The target is a MobA-like NTP transferase domain-containing protein from Gammaproteobacteria.

Target sequence: MNNTGVIILAAGRGERFGSDKREALIGDTPMLLHTVQQYAPLATPILVVASPTLSAGLRQQVQQWAEVIVLPERAHPDQAAGMGDSLALGVQQAHSNGWDAALIALGDMPWVRHGTLNQINRALQTNRAVVPVFNGRWGHPVGFQRDHFAAFESLQGERGGRAILTGIAPREIPVTDPGVILDVDTPDQLNLHH

Starting minibinder: QYKTFSALLVEARKRLKKAAKKAKKNGVEFSEEEIDDILEELAEAFVELARKQGLEAYKSGFDSDDLYLSFLREYRERRLERLRSQ

The two are predicted to dock like this:
């Protein structure tokens, strides 16, 4: 069975944002919840990888839409969740769930259009790895089939999956959607596309 | 009973595919790309109404086979119109 799922990485709170950016509102909706809702029309399993710092209220809202897994508590504060730890945990869970492929999304990138998401998902059904490209830049979500999961499961710390993804030479999918490269780093950006 | 709205939509995909198989036995066929397009329309409609009216509004109506057949029928009507206009 060809089961593709979405992993949404949401362990960081955005320290330069001035507050927990996962809770910052796009209209009436917290940004993380907005991102989950943006991916929901793919009609696939969705797994949100969060840190223990995710507020109970936001976690409860997100859990109505998607499964949430939480990184283990750190023994030291300076071992806050790294991107590699989050991705590895998500892929380990995807592997355990029997997924045939995974799309990797970022919780602070709420602007990817539904048509773009469908295009990327279709490409992943026939390519072992895919990446959207806008204006010559690799964007998100990225995707890879199950035979690549083991490489990502070994990540730890702050090393993201970029080196691994580059090494497997994903199929580049040209898109016209700037949302694949637009993250939210400042409060001003919450209203640019709403 | 579905734990999350995304799990409900995964089931919607299964139900749409089942309805498409039934249509194929009656001589009406949909490609995999067409099924994905129909599912996107259905899922976007479900997500939009859930955002407006809350998640509970759709848990009880979701199990109706007639819903999925109606989406297939509407898509087929649009496809037939395109072919006639060529």
């Amino acid at each position: 069975m060809n089961n593709t799922g979405v992993i949404i990485l949401a362990a960081g709170r955005g320290e330069r944002f001035g507050s927990d950016k996962r809770e910052a509102l796009i209209g009436d909706t917290p940004m993380l919840l907005h991102t989950v809702q943006q991916y929901a029309p793919l009609a696939t399993p969705i797994l949100v990888v969060a840190s223990p710092t995710l507020s109970a209220g936001l976690r409860q809202q997100v859990q109505q839409w998607a499964e949430v897994i939480v990184l283990p508590e750190r023994a030291h504060p300076d071992q806050a969740a790294g991107m590699g730890d989050s991705l590895a945990l998500g892929v380990q869970q995807a592997h355990s769930n029997g997924w045939d492929a995974a799309l990797i999304a970022l919780g602070d990138m709420p602007w990817v259009r539904h048509g773009t998401l469908n295009q990327i998902n279709r490409a992943l059904q026939t390519n072992r790895a895919v990446v959207p490209v806008f204006n010559g830049r690799w964007g998100h979500p990225v995707g890879f089939q199950r035979d690549h999961f083991a490489a990502f499961e070994s990540l730890q710390g702050e090393r993201g999956g970029r080196a691994i993804l580059t090494g497997i030479a994903p199929r580049e999918i040209p898109v016209t959607d700037p949302g694949v490269i637009l993250d939210v780093d400042t409060p001003d950006q919450l209203n640019l596309h709403h | 009973q579905y734990k999350t709205f995304s799990a409900l939509l995964v089931e919607a995909r299964k139900r749409l595919k089942k309805a498409a198989k039934k249509a194929k036995k009656n001589g009406v066929e949909f490609s995999e790309e067409e099924i994905d397009d129909i599912l996107e329309e259905l899922a976007e409609a479900f997500v939009e109404l859930a955002r407006k009216q809350g998640l509970e509004a759709y848990k009880s109506g979701f199990d109706s086979d007639d819903l999925y057949l109606s989406f297939l029928r509407e898509y087929r009507e649009r496809r037939l119109e395109r072919l006639r206009s060529q």

All structures and binding changes described here were predicted by computer, not measured in the lab.

## Design 1: Leu9 and Leu39

The starting binder, the initial working design, received two replacements, Leu9 to Val and Leu39 to Val. Leu9, in its first helix, lay against target Ala40 and Ala43, and Leu39, in its second, also met Ala43. Predicted affinity was far lower. Val9 reached only Ala43, and Val39 hardly reached even that. Alanines project very little, so the binder probably needs leucine's length to meet them.

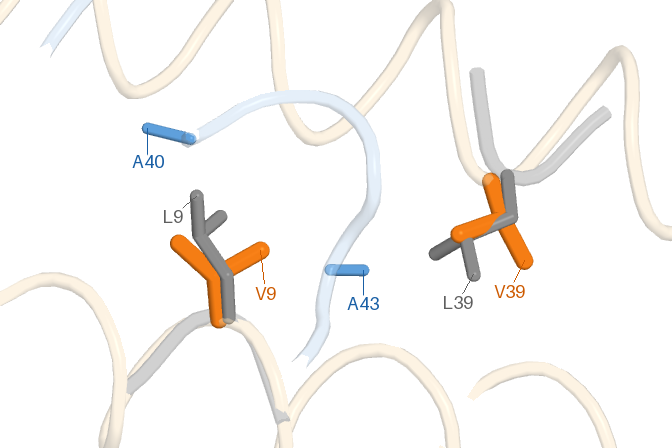
Leu9 to Val and Leu39 to Val near target Ala40 and Ala43, with old side chains gray, new ones orange and target residues blue. These views use one predicted model apiece and draw its polar contacts as dashes; the description keeps to bonds found in a majority of the models.

## Design 2: Phe5 and Val47

Next came Phe5 to Glu and Val47 to Thr. Phe5 rested on target Trp65 and shared a backbone hydrogen bond with Gln64, while Val47, in the second helix, touched target Ala40, Pro41 and Trp65. This was a much poorer predicted binder. Glu5 kept its predecessor's contacts, but Thr47 lost Ala40, and binder Leu55 left Gln64 and Trp65. Both replacements put polar groups on a largely nonpolar patch, a plausible source of the loss.

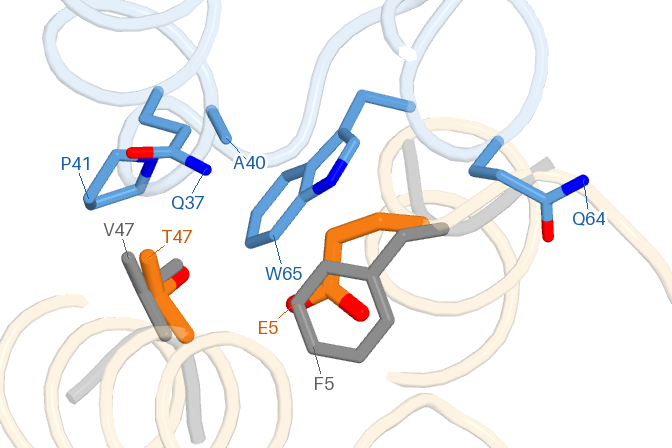
Phe5 to Glu and Val47 to Thr, with target Ala40, Pro41, Gln64 and Trp65.

## Design 3: Arg13 and Val47

Arg13 to Trp was paired with Val47 to Met. Arg13, in the first helix, hydrogen-bonded to the backbone of target Leu42 and Ala43, and Val47 sat among target Ala40, Pro41 and Trp65. The variant underperformed badly in silico. Trp13 leaned on Ala43 without those hydrogen bonds, and Met47 kept Trp65 but traded Ala40 and Pro41 for Gln37. Arginine suits exposed backbone carbonyls, and methionine may have been too long for valine's niche.

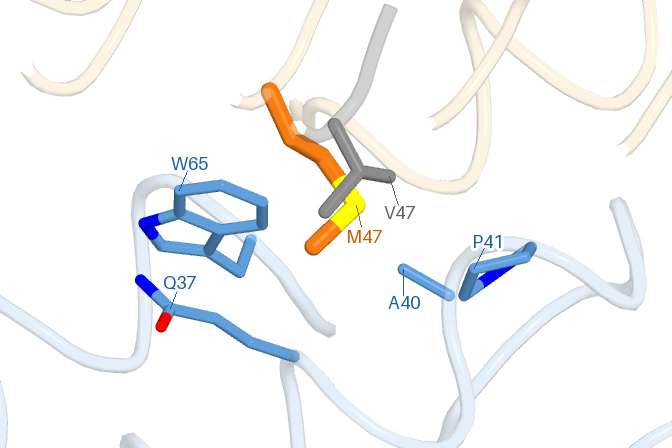
Val47 to Met, with target Gln37, Ala40, Pro41 and Trp65.

## Design 4: Arg13 and Asp36

Arg13 to Leu replaced the same hydrogen-bond donor, while Asp36 to Leu changed a second-helix residue that only grazed target Arg122. The pair was expected to hurt binding. Leu36 settled against Arg122, but Leu13 had no lasting partner. Leucine's side chain cannot donate hydrogen bonds, and the new contact apparently did not make up for them.

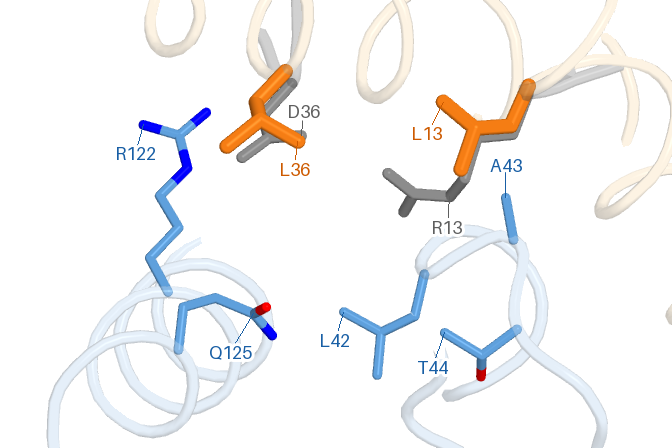
Arg13 to Leu and Asp36 to Leu, with target Leu42, Ala43 and Arg122.

## Design 5: Ala43 and Arg51

The binder's second helix took Ala43 to Ile and Arg51 to Phe. Its Ala43 touched target Pro41, and Arg51 lay along target Gln37 and hydrogen-bonded to it. Predicted affinity dropped steeply. Ile43 still met Pro41, but Phe51 only brushed Gln37, and binder Leu39 and Glu44 lost target Ala43 and Pro41, respectively. Extra bulk at position 43 may have propped the helix away, although Phe51 could also be responsible.

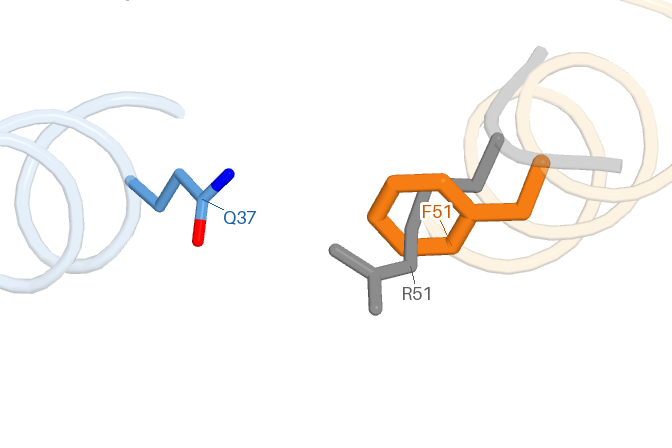
Arg51 to Phe beside target Gln37, with the old binder laid onto the new pose.

## Design 6: Thr4 and Leu9

This design combined Thr4 to Val with Leu9 to Ile. Thr4, in the loop before the first helix, touched target Trp65 and Ala66, and Leu9 covered target Ala40 and Ala43. Modest as they looked, the replacements were expected to hurt greatly. The binder could not be placed reliably, so contacts offer no explanation. Possibly Thr4's hydroxyl helps start the helix, or isoleucine's branching fits poorly at position 9.

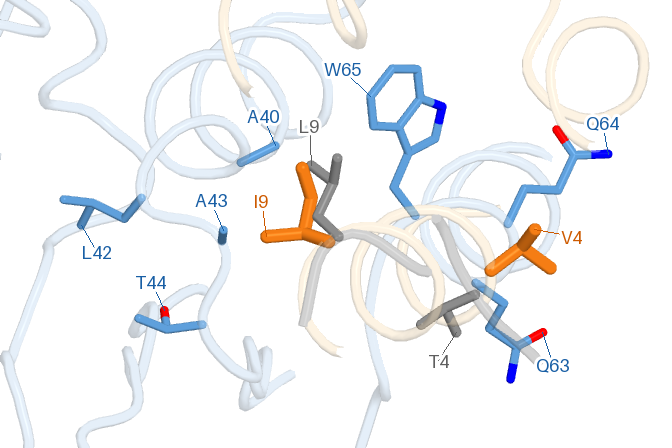
Thr4 to Val and Leu9 to Ile, laid onto the working design's pose, near target Ala40, Ala43 and Trp65.

## Design 7: Phe5 and Leu55

Phe5 to Ser and Leu55 to His changed two neighbors of target Gln64 and Trp65, the latter in the binder's third helix. The result was a poorer predicted binder. Ser5 kept the backbone hydrogen bond and still touched Trp65, whereas His55 lost Trp65 and scarcely met Gln64. The tryptophan probably prefers more nonpolar cover than these side chains offered.

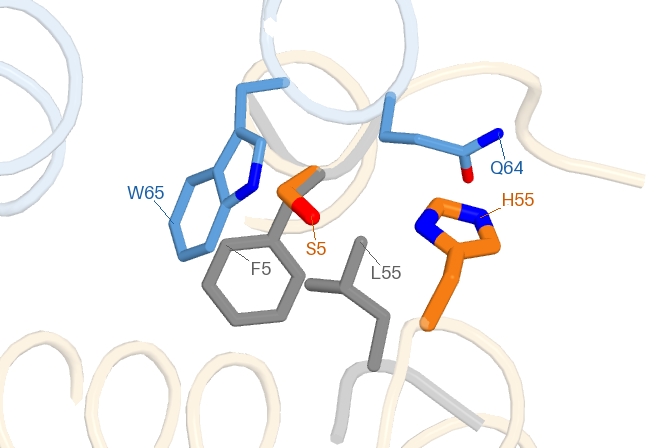
Phe5 to Ser and Leu55 to His, with target Gln64 and Trp65.

## Design 8: Val47 and Leu55

Val47 to Leu and Leu55 to Phe enlarged two residues touching target Trp65; Val47 also met Ala40 and Pro41, and Leu55 met Gln64. The design underperformed in silico. Like methionine earlier, Leu47 gave up Ala40 and Pro41 for Gln37, and Phe55 made no persistent contact. Being hydrophobic was apparently not enough where space was limited.

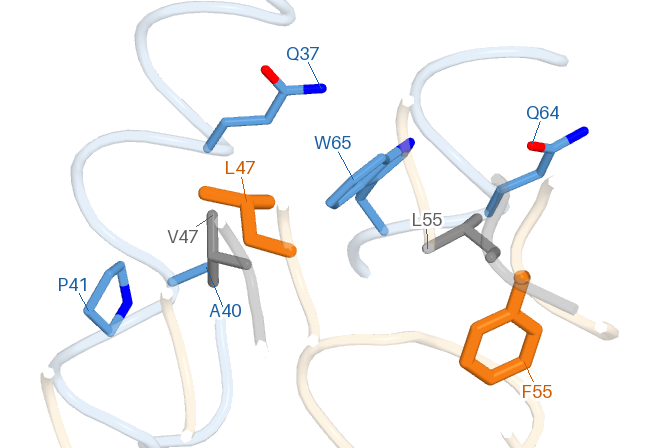
Val47 to Leu and Leu55 to Phe, with target Gln37, Ala40, Pro41, Gln64 and Trp65.

## Design 9: Thr4 and Ala50

The replacements here were Thr4 to Glu and Ala50 to Ile. Thr4 touched target Trp65 and Ala66, and Ala50, in the second helix, sat against Trp65. Predicted affinity was much lower, and no dependable binding arrangement emerged. Isoleucine may have crowded the tryptophan, or glutamate may have been repelled by nearby target Glu67, but both ideas are conjecture.

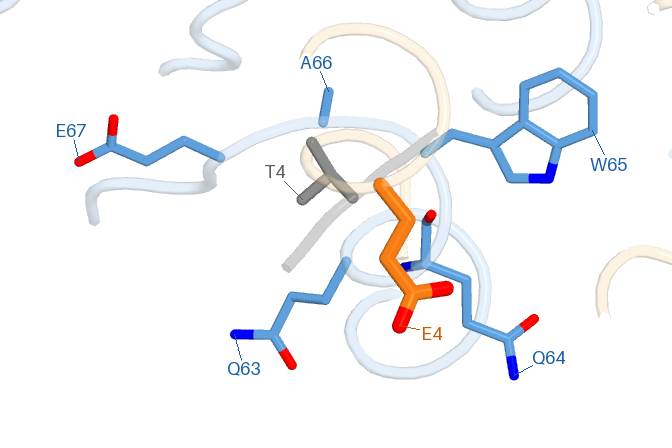
Thr4 to Glu, laid onto the working design's pose, beside target Gln63 through Glu67.

## Design 10: Glu33 and Ala50

Glu33 to Val altered a second-helix residue in marginal contact with target Arg122, and Ala50 to Thr altered the small residue facing target Trp65. Together they were expected to hurt. Val33 stayed clear of the target. Thr50 touched both Gln64 and Trp65, but binder Leu9 and Val47 lost Ala40, and Leu55 lost Trp65. Even a little added bulk at position 50 may have unsettled the surrounding packing.

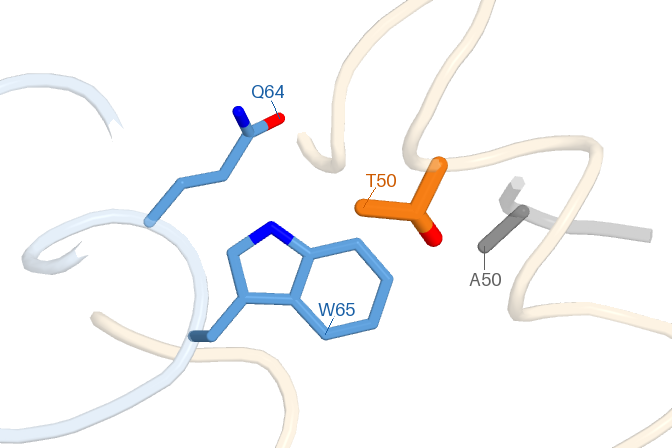
Ala50 to Thr, with target Gln64 and Trp65.

## Design 11: Arg13 and Arg51

Arg13 to Leu and Arg51 to Ala replaced the arginines that hydrogen-bonded to the target's Leu42 and Ala43 backbone and to its Gln37, respectively. This made a far poorer predicted binder, with a placement too uncertain to interpret. Losing Arg13 probably contributed, as before, and alanine may have been too short to reach Gln37.

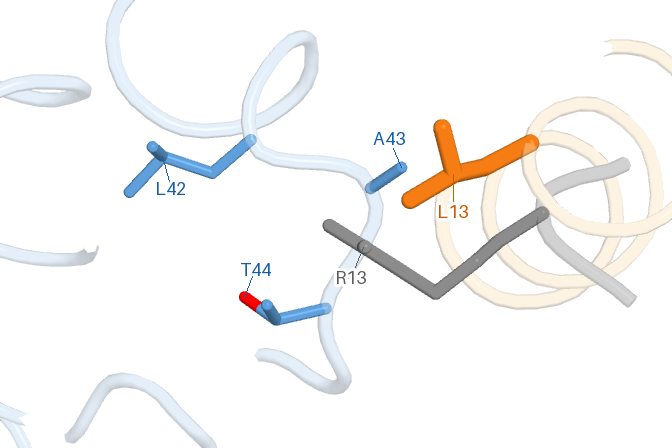
Arg13 to Leu, with target Leu42, Ala43 and Thr44.

## Design 12: Glu33 and Asp37

Early in the second helix, Glu33 to Pro accompanied Asp37 to Val. Glu33 skimmed target Arg122, and Asp37 formed a salt bridge with it. Predicted affinity was essentially unchanged, so the working design was retained. Neither new residue maintained contact with the target. The bridge had also vanished in several poorer designs, but this result suggests it was worth little, as is common for exposed ion pairs.

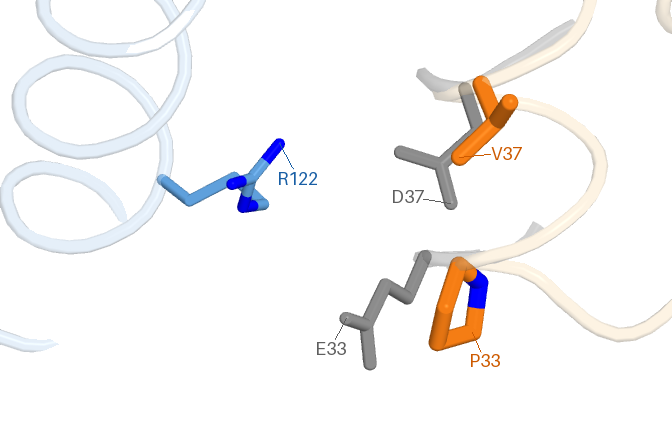
Glu33 to Pro and Asp37 to Val, with target Arg122.

## Design 13: Phe5 and Val47

Phe5 to Gln and Val47 to Arg revisited two residues on target Trp65, with Val47 also meeting Ala40 and Pro41. The variant underperformed in silico. Gln5 preserved the contacts of Phe5. Arg47 kept Trp65 and hydrogen-bonded to Gln37 but left Ala40 and Pro41, while binder Glu44 lost Pro41 and its hydrogen bond to target His114. Once more, a longer side chain at position 47 seemed to overshoot the niche.

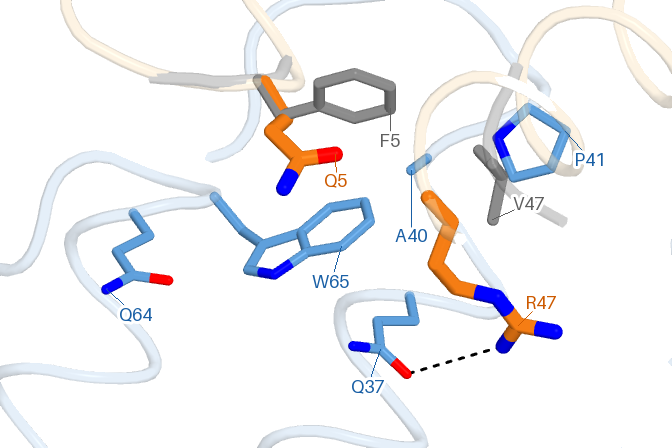
Phe5 to Gln and Val47 to Arg, with target Gln37, Ala40, Pro41, Gln64 and Trp65.

## Design 14: Thr4 and Ala50

Thr4 to Ser came with Ala50 to Leu. Both original residues touched target Trp65, and Thr4 also met Ala66. Predicted affinity was lower. Ser4 lost Ala66, Leu50 moved from Trp65 to Gln64, and binder Val47 lost Ala40. Threonine's methyl group may be useful, and position 50 again appeared short of room.

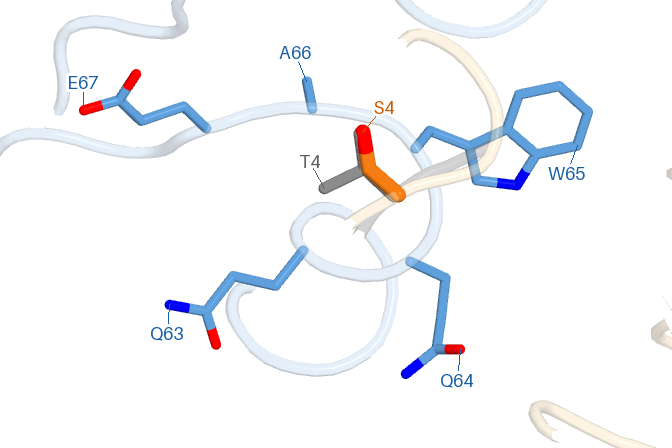
Thr4 to Ser, beside target Gln63 through Glu67.

## Design 15: Arg51 and Leu55

Arg51 to Ile was combined with Leu55 to Val. Arg51 touched and hydrogen-bonded to target Gln37, and Leu55 lay against target Gln64 and Trp65. The variant outperformed the working design in silico and took its place. Ile51 gave up the hydrogen bond but stayed against Gln37 and added Trp65, while Val55 kept leucine's partners. Compact, branched side chains probably fitted around the tryptophan better than Phe or Ala at 51, or His or Phe at 55, though the credit cannot be divided between the two replacements.

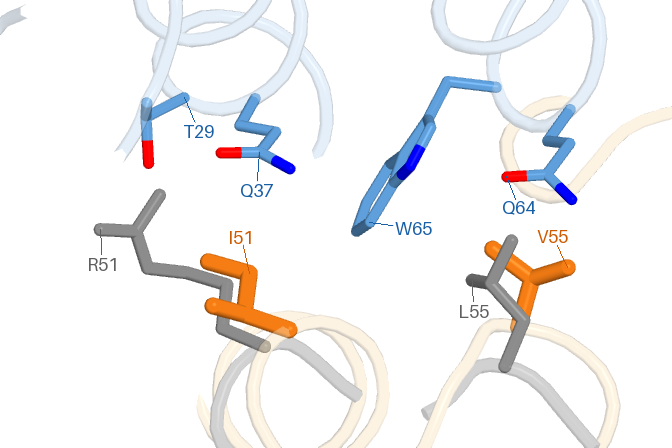
Arg51 to Ile and Leu55 to Val, with target Gln37, Gln64 and Trp65.

## Design 16: Leu9 and Leu39

With Ile51 and Val55 in place, Leu9 to Met and Leu39 to Ile were tried. Both leucines touched target Ala43, and Leu9 also reached Ala40. This was a poorer predicted binder. Met9 lost Ala40 and Ile39 only grazed Ala43, while binder Glu44 lost target His114. Binder Glu40 gained a salt bridge to target Arg122, apparently too little compensation. Leucine's shape, and not just its length, seemed to matter.

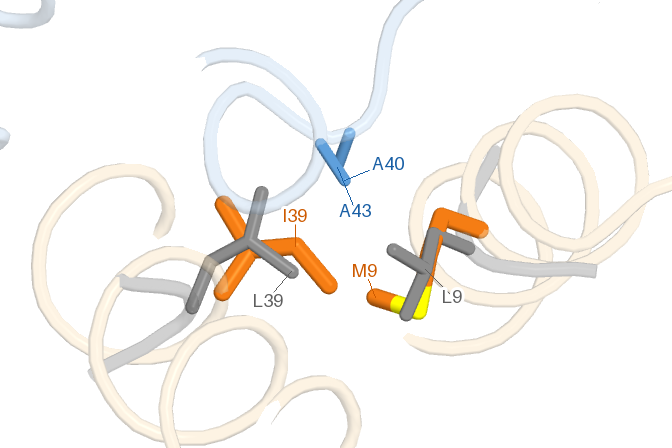
Leu9 to Met and Leu39 to Ile, with target Ala40 and Ala43.

## Design 17: Glu40 and Phe46

In the second helix, Glu40 to Phe was joined by Phe46 to Leu. Glu40 touched and hydrogen-bonded to target Asn118, whereas Phe46 had no regular partner on the target. Predicted affinity was higher, and this became the working design. Phe40 lost the hydrogen bond but spread across Pro41, His114 and Asn118, and Leu46 stayed out of the interface. An aromatic face suits proline and histidine rings, making Phe40 the likelier cause, although an effect of Leu46 within the binder cannot be excluded.

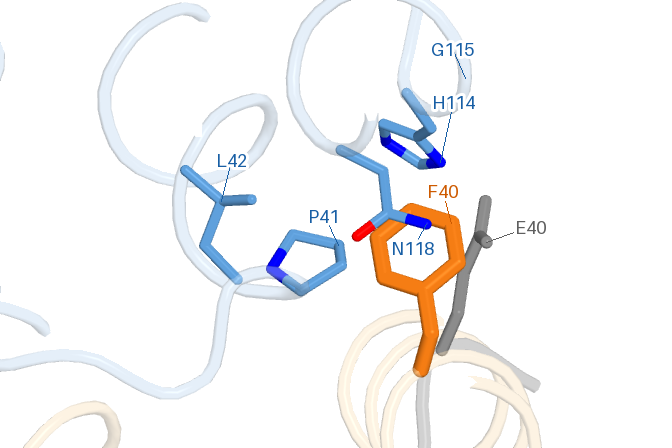
Glu40 to Phe, with target Pro41, His114 and Asn118.

## Design 18: Leu9 and Asp36

Leu9 to Phe and Asp36 to Ile were made on that new background. Leu9 covered target Ala40 and Ala43, and Asp36 lightly touched target Arg122. The combination was expected to hurt. Ile36 reached target Met1, Arg122 and Gln125, but Phe9 lost Ala40. Binder Val10, Arg13 and Leu39 also lost their contacts with target Thr44, Leu42 and Ala43, respectively. The bulky ring may have displaced the first helix, outweighing gains at the rim.

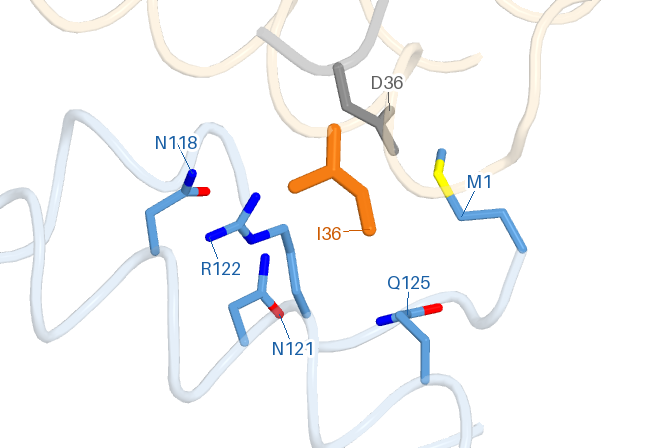
Asp36 to Ile, with target Met1, Arg122 and Gln125.

## What the predictions favor

The best was design 17, carrying Glu40 to Phe, Phe46 to Leu, Arg51 to Ile and Leu55 to Val. It was a far better predicted binder than the start, with a confidently modelled interface.

Final minibinder: QYKTFSALLVEARKRLKKAAKKAKKNGVEFSEEEIDDILFELAEALVELAIKQGVEAYKSGFDSDDLYLSFLREYRERRLERLRSQ

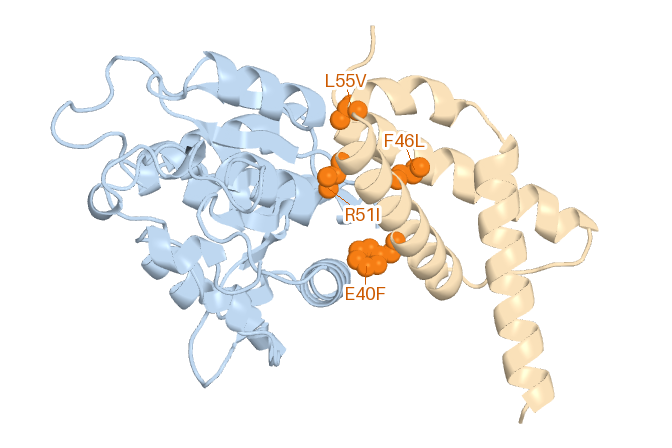
The final complex, with the target pale blue, the binder pale orange and the side chains that differ from the start as orange spheres.

The predictions favored close nonpolar packing around target Trp65 and the stretch from Ala40 to Ala43. Since replacements always came in pairs, preferences at single positions remain inferences. Around Trp65, the favored binder residues were Thr4, aromatic Phe5, small Ala50 and compact, branched Val47, Ile51 and Val55. Leu9 and Leu39 suited the target's alanines, and its Pro41 was best served by a small residue at binder position 43 and an aromatic ring at 40 that also covered target His114 and Asn118.

The polar contacts that appeared worth keeping were those from binder Arg13 to the backbone of target Leu42, and from the never-replaced Phe5 backbone, Ser6 and Glu44 to target Gln64, Trp65 and His114, respectively. The salt bridge to target Arg122 and the hydrogen bonds to Gln37 and Asn118 looked expendable. The predictions argued against larger side chains at binder positions 43, 47, 50 and 55, polar ones at 5 and 47, replacing Leu9 or Arg13, and gaining rim contacts at the expense of the central fit.